Student: The target is regulatory protein RecX from a DPANN group archaeon.

Target sequence: MVTERKKIYMKLYNKQQAVKARKAAYMRKIRAEKRTYETRDMVRFLLDSGYEKLAFDYAKQYAPEMLVTIKSQVKRRK

Starting binder: SDREGVRRIARIFREGSRAILEAAERGDRRRVRRIARETMRRLDQIARSRYIARVVRKANLFLRNLVLFADDPKMIKGLIEAFLDYLRKLLQ

The predicted pose of the binder on its target:
């Protein structure tokens, strides 16, 4: 027993929520990409400055995808 | 001169990062964000040459990371020490 007025309201509401969800998802993607860039840049800086332990501890907690890169760079220097 | 610019960066960063560490040790995340924002603003004001602007961009990267890890004072301390060491090497 859904009235025509209620059907129209729910359609508009759902459309608004879909737009909000897409905007929120896009912002999450943009923030994640920015964080990834900044943490990789930080790891690189620490490695180039000779702070290998700090780079590892940082990456282990905040950029675990960089651990392979850190191990490779440390191996090449030795 | 660029050498004076680096000294200014070191002074501003040291003051801001000390206050950030103190706030982080108290668990005051809002204060960490406020001090970092102010410190970055002060650093942007002294970026007069291409070289100093590059060093300021690195300082701002570190400040954003201090904010990101406001609940980890040990990491904050390590990052501060790493950047201050970098600045000291630029002045040698």
């Amino acid at each position: 027993m859904v009235t025509e007025r209620k059907k129209i309201y729910m359609k508009l509401y759902n459309k608004q929520q879909a737009v909000k969800a897409r905007k929120a998802a896009y912002m999450r993607k943009i923030r994640a990409e920015k964080r990834t860039y900044e943490t990789r840049d930080m790891v690189r800086f620490l490695l180039d400055s000779g702070y290998e332990k700090l780079a590892f501890d940082y990456a282990k907690q905040y950029a675990p995808e960089m651990l392979v890169t850190i191990k490779s760079q440390v191996k090449r220097r030795k | 001169s660029d050498r004076e610019g680096v000294r200014r960066i070191a002074r501003i960063f040291r003051e801001g990062s000390r206050a950030i560490l103190e706030a982080a040790e108290r668990g005051d995340r809002r204060r960490v964000r406020r001090i970092a924002r102010e410190t970055m603003r002060r650093l942007d004001q002294i970026a007069r040459s291409r070289y100093i602007a590059r060093v300021v961009r690195k300082a701002n990267l570190f400040l954003r990371n201090l904010v990101l890890f406001a609940d980890d004072p040990k990491m904050i301390k390590g990052l501060i020490e790493a950047f201050l060491d970098y600045l000291r090497k630029l002045l040698q």

All structures and binding changes here are computed predictions, not laboratory measurements.

The first replacement is R50E, at a binder helix 3 position with no steady target contact. Is predicted binding stronger or weaker?

Tutor: Neither; about equal. E50 also stays clear of the target, which probably explains why reversing the charge matters little. Binder F62 picks up target L46, but the starting design remains the incumbent.

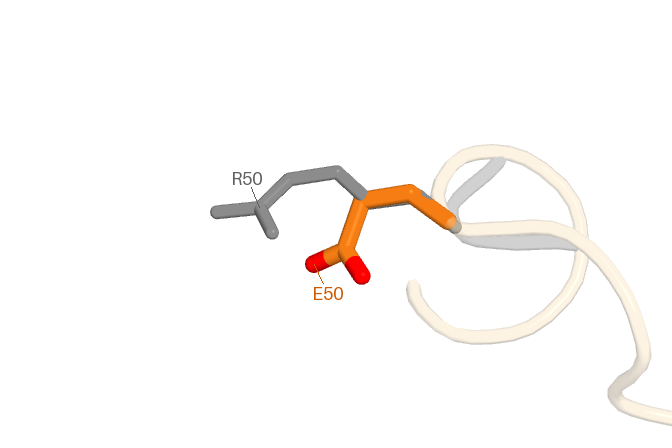
R50E, with no target residue near enough to draw; close-ups show old side chains in gray, new ones in orange and target residues in blue. Each close-up shows one of several predicted models, with close polar atoms joined by dashes; the text follows the consensus of the predictions, so the two can differ.

Student: Binder R54 has no steady partner, while L68 rests against target R35. With R54A and L68M, is binding tightened or loosened?

Tutor: Seemingly neither, in the model. A54 makes no lasting contact, and M68 still meets R35, plausibly because methionine supplies a similar nonpolar surface. Neither replacement is kept.

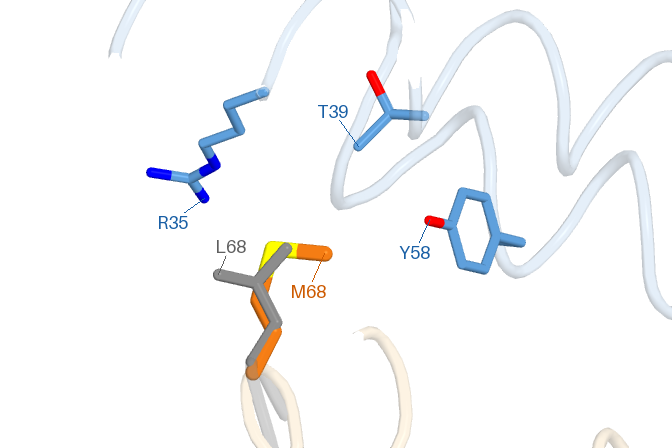
L68M with target R35, T39 and Y58.

Student: Binder F62 lies against target M42 and F45, and D72, in a binder loop, hydrogen-bonds to target Y62. Does F62W with D72F raise binding?

Tutor: It doesn't; predicted binding falls sharply. The variant has no reliable placement on the target, so its contacts are unknown. Tryptophan may be too bulky, and phenylalanine cannot make aspartate's hydrogen bond, but their effects can't be separated.

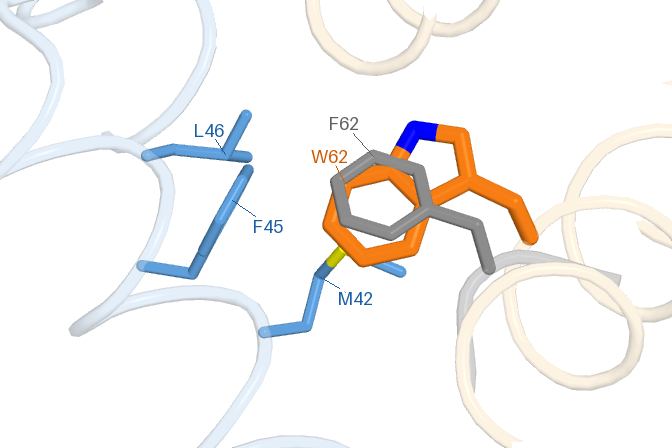
F62W with target M42, F45 and L46.

Student: Take L68M alone, replacing the helix 3 leucine that meets target R35. Stronger or weaker?

Tutor: Neither; the prediction is about equal. M68 reaches target T39 as well as R35, while binder R64 comes near the like-charged target K34. The extra reach brings no evident net benefit, and the incumbent stays.

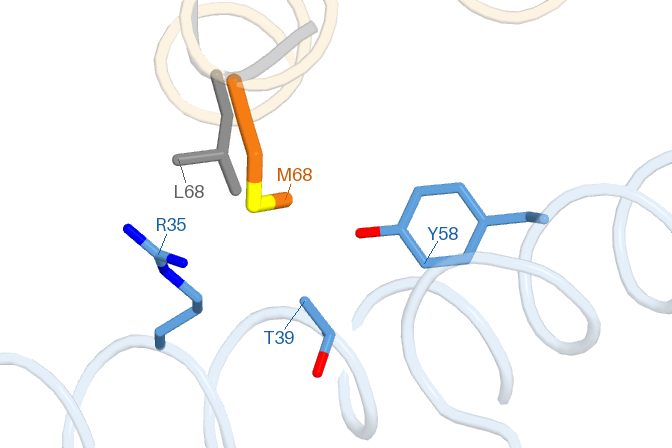
L68M beside target R35, T39 and Y58.

Student: In binder helix 4, A82 touches target Y51. Does A82T tighten or loosen binding?

Tutor: Neither, as modelled. The larger threonine touches target Y51 and L54. Elsewhere, binder F69 meets target T39, D72 hydrogen-bonds to target Q61, and Y86 gains a backbone hydrogen bond with target Y51. Binder L61 and L79 lose target E38 and L46, respectively. Gains and losses may cancel, and alanine stays.

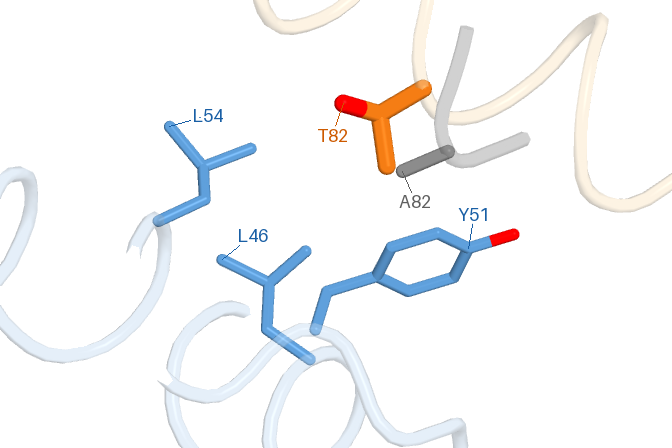
A82T with target L46, Y51 and L54.

Student: Binder R64 forms a salt bridge from helix 3 to target E38. Say whether R64L raises binding.

Tutor: It doesn't; it lowers predicted binding, and the binder's position becomes uncertain. Leucine cannot pair with a charge, and a purely nonpolar side chain may be a poor neighbor for that glutamate.

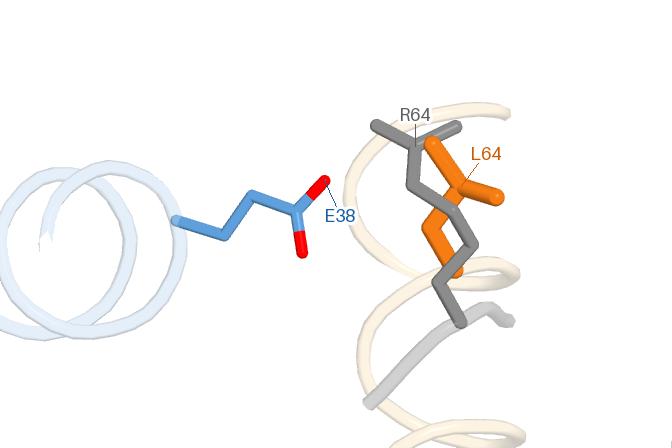
R64L with target E38.

Student: Binder L61 contacts target E38 and M42, near R64's salt bridge. Is the variant with L61H and R64H stronger or weaker?

Tutor: Neither; it is computed to be about equal and isn't kept. H61 retains only E38, and H64 has no steady contact. The salt bridge therefore seems dispensable in this pairing, perhaps because polar histidines suit the acidic surroundings better than leucine at 64 does.

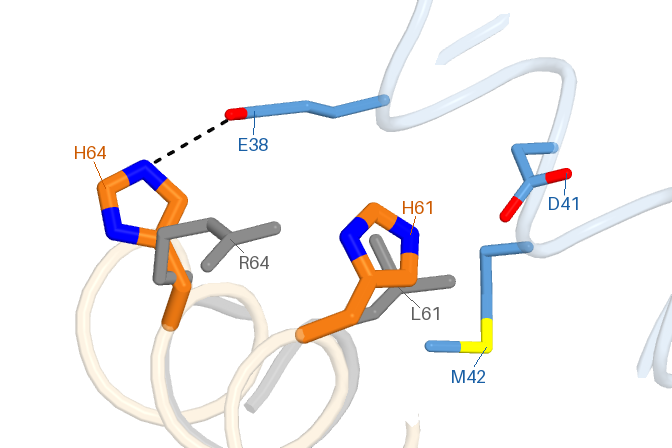
L61H and R64H with target E38, D41 and M42.

Student: Binder L68 meets target R35, and D85 both leans on and hydrogen-bonds to target Y51. With L68Q and D85L, is binding tightened or loosened?

Tutor: Loosened, by the look of the prediction. Q68 only grazes target R35 and T39, while L85 stays against Y51 without the hydrogen bond. Either the thinner packing or the missing polar partner could be responsible.

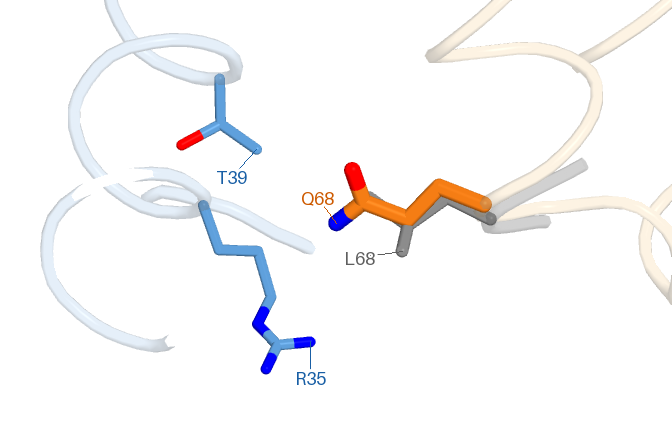
L68Q with target R35 and T39.

Student: Binder L79 nestles among target M42, L46 and Y58, and D85 bonds to target Y51. Do L79I and D85T, both in helix 4, raise binding?

Tutor: They don't; expected binding drops, with no dependable arrangement of the complex. Isoleucine branches nearer the backbone and may fit less well, while threonine may miss Y51, but both are conjectures.

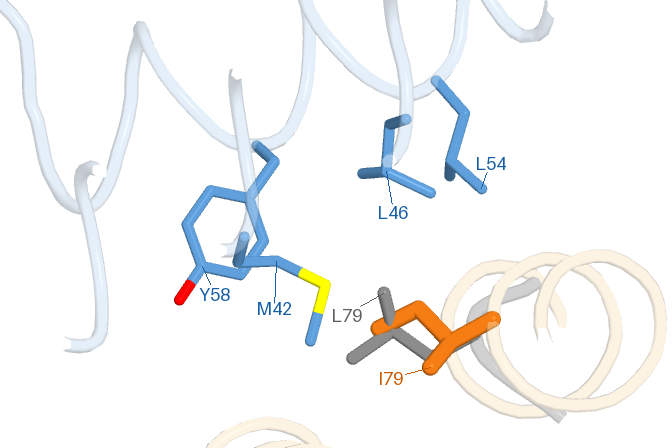
L79I with target M42, L46, L54 and Y58.

Student: G78, in binder helix 4, just brushes target L54. Pick the word for G78S: stronger or weaker?

Tutor: Stronger, in the prediction, so this variant becomes the incumbent. S78 still only brushes L54. The contacts gained and lost elsewhere match those of A82T, which brings no benefit, so they don't explain the improvement. Replacing a flexible glycine may steady the helix.

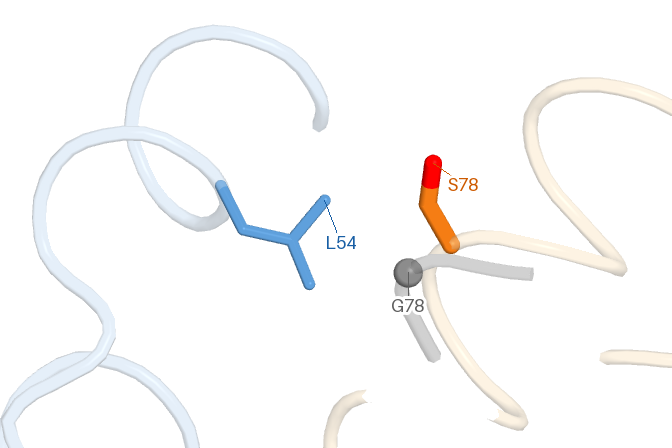
G78S with target L54.

Student: In this incumbent, N65 on helix 3 touches target M42 and hydrogen-bonds to target Y58. Does N65T tighten or loosen binding?

Tutor: It loosens it greatly, as modelled. T65 touches both residues but loses the hydrogen bond. Binder L79 also loses target M42 and Y58, and F69 loses target T39. Asparagine's amide probably has a reach and geometry that threonine's hydroxyl cannot match.

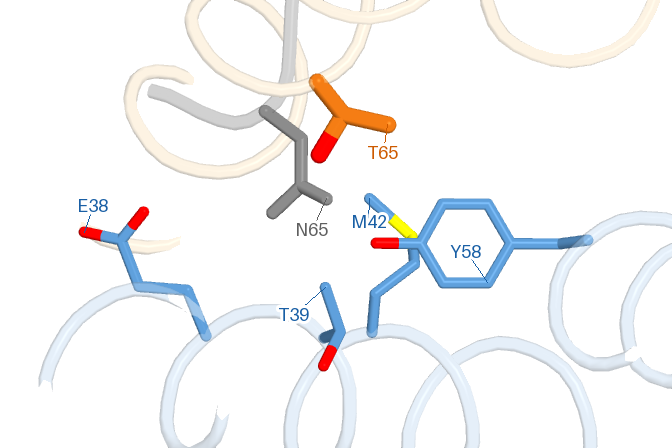
N65T with target E38, T39, M42 and Y58.

Student: Binder R64 pairs with target E38. Binder Y86 lies against target F45 and Y51, with a backbone hydrogen bond to the latter. Does R64K with Y86S raise binding?

Tutor: It doesn't; predicted binding is far lower. K64 touches E38 without a salt bridge, and S86 hardly reaches either ring and loses the backbone bond. Removing a broad aromatic surface is plausibly costly, though the lysine may contribute too.

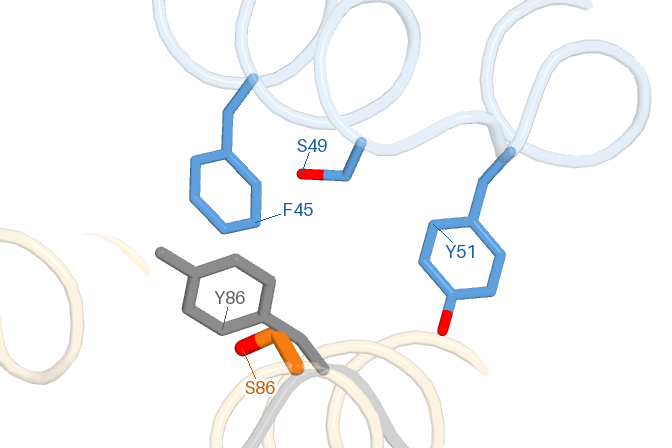
Y86S with target F45, S49 and Y51.

Student: Binder F62 sits on target M42 and F45, while L68 now only skims target R35 and E38. With F62W and L68Y, is binding stronger or weaker?

Tutor: Much weaker, by the prediction. W62 adds target L46, and Y68 rests on R35 and hydrogen-bonds to E38. However, binder D72 loses its hydrogen bonds to target Q61 and Y62, and binder R64 approaches the positive target K34. The larger rings may gain local contacts by displacing the rest of the interface, though neither is tested alone.

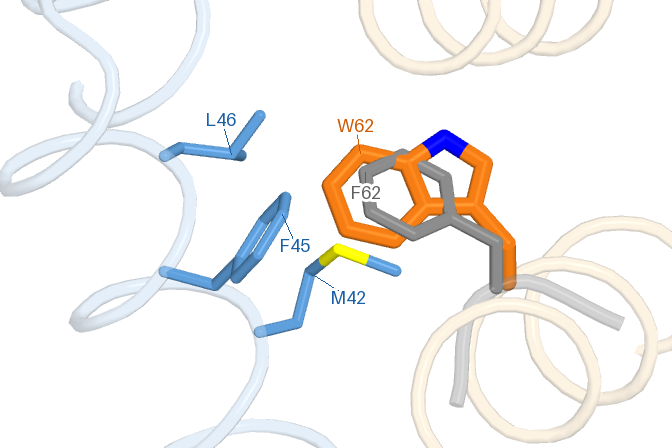
F62W beside target M42, F45 and L46.

Student: Binder L61 now lies against target D41 and M42. With L61F, is binding tightened or loosened?

Tutor: Loosened, going by the model. F61 keeps both partners, but packing is lost between binder K58 and target F45 and between binder R64 and target E38. Binder D72 also loses its bond to target Q61. The rigid ring may nudge its neighbors out of place.

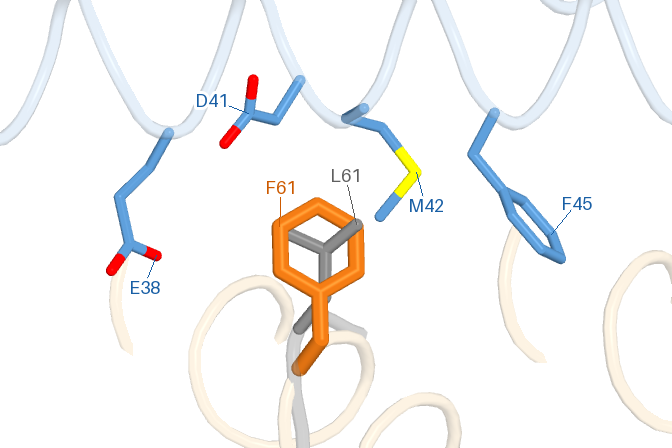
L61F with target E38, D41, M42 and F45.

Student: Binder L79 contacts target M42 and Y58, and K89, further along helix 4, grazes target Y51. Say whether L79T with K89G raises binding.

Tutor: It doesn't; computed binding drops steeply. T79 only skims target M42 and L54, G89 has no steady contact, and binder Y86 loses its backbone bond with target Y51. Threonine may underfill a hydrophobic space, and glycine may fray the helix end.

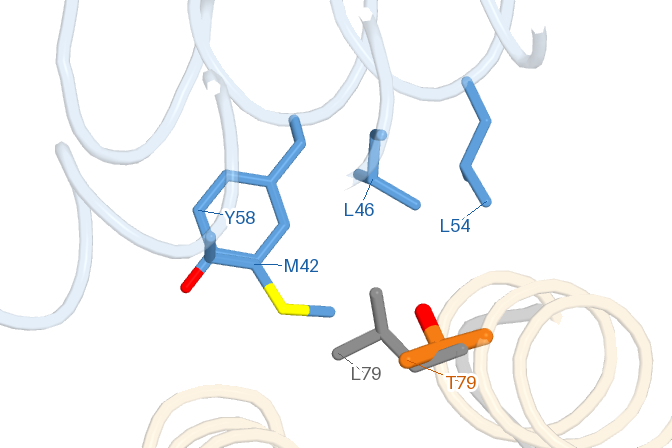
L79T with target M42, L46, L54 and Y58.

Student: Binder F62 and F83 both press on target F45, and F62 also meets target M42. Is the variant with F62I and F83E stronger or weaker?

Tutor: Far weaker, as predicted. I62 keeps both partners, but E83 scarcely reaches F45, and binder L79 trades target M42 for L46. A carboxylate probably suits this oily patch poorly, although losing the ring at 62 could also matter.

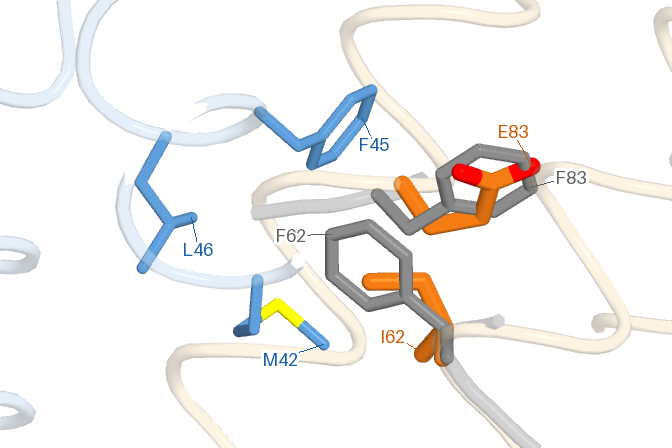
F62I and F83E with target M42, F45 and L46.

Student: Binder M75 rests on target Y58 and Y62, and L79 on target M42 and Y58. Do M75F and L79Y tighten or loosen binding?

Tutor: They loosen it greatly in the model, which finds no trustworthy placement for the binder. Rings on successive turns of helix 4 may crowd target Y58, but there are no contacts to confirm that.

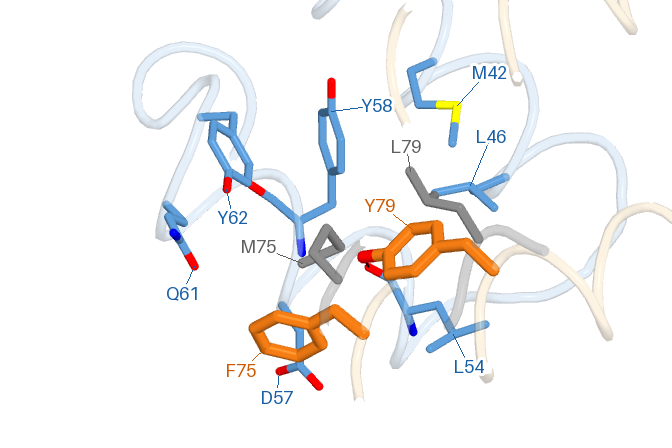
M75F and L79Y with target residues including M42, L54, Y58 and Y62.

Student: Binder L68 lightly touches target R35 and E38, and its neighbor F69 lies against target T39, Y58 and Y62. Does L68M with F69H raise binding?

Tutor: It does, in the prediction, and this variant becomes the incumbent. M68 settles against target R35, E38 and T39. H69 gives up T39 but stays against both tyrosines and hydrogen-bonds to Y58. A ring with polar nitrogens plausibly suits tyrosine, which offers both a flat face and a hydroxyl. L68M alone is neutral in the starting design, hinting that the histidine or the pairing matters, but F69H is never tested alone.

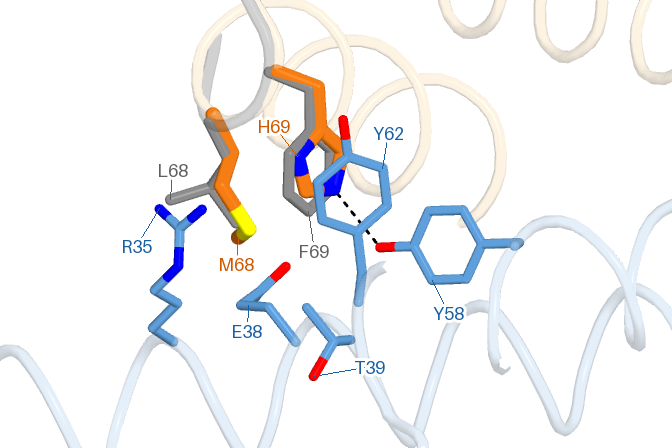
L68M and F69H with target R35, E38, T39, Y58 and Y62.

Student: Which design is best overall?

Tutor: The one carrying G78S, L68M and F69H. It is predicted to bind far better than the start, with a confidently modelled interface.

Final binder: SDREGVRRIARIFREGSRAILEAAERGDRRRVRRIARETMRRLDQIARSRYIARVVRKANLFLRNLVMHADDPKMIKSLIEAFLDYLRKLLQ

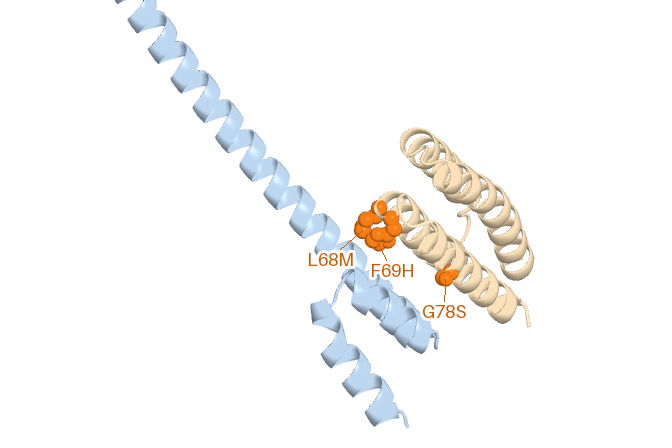
The final complex, with the target pale blue, the binder pale orange and side chains that differ from the start as orange spheres.

Student: What does this target want from a binder?

Tutor: The predictions favor a closely fitted hydrophobic face on binder helices 3 and 4. Leucines at 61 and 79 cover target M42, aromatic rings at 62, 83 and 86 gather around target F45, and M75 meets target Y58 and Y62.

Around that face, they favor well-placed polar groups: binder N65 and H69 bonding to target Y58, D72 to target Q61 and Y62, and D85 to target Y51. Serine is preferred to glycine at binder position 78, and flexible methionine at 68 works alongside H69. Binder R64 suits target E38, although histidines at 61 and 64 together are tolerated.

They disfavor threonine at 65, leucine at 64 and phenylalanine at 61. With less certainty, because the replacements come in pairs, they also argue against changing the size or shape of binder F62 or L79, putting a charge at 83, making 85 nonpolar or shrinking 86. Added contacts alone are a poor guide: the favored designs preserve the hydrophobic core and its surrounding hydrogen bonds together.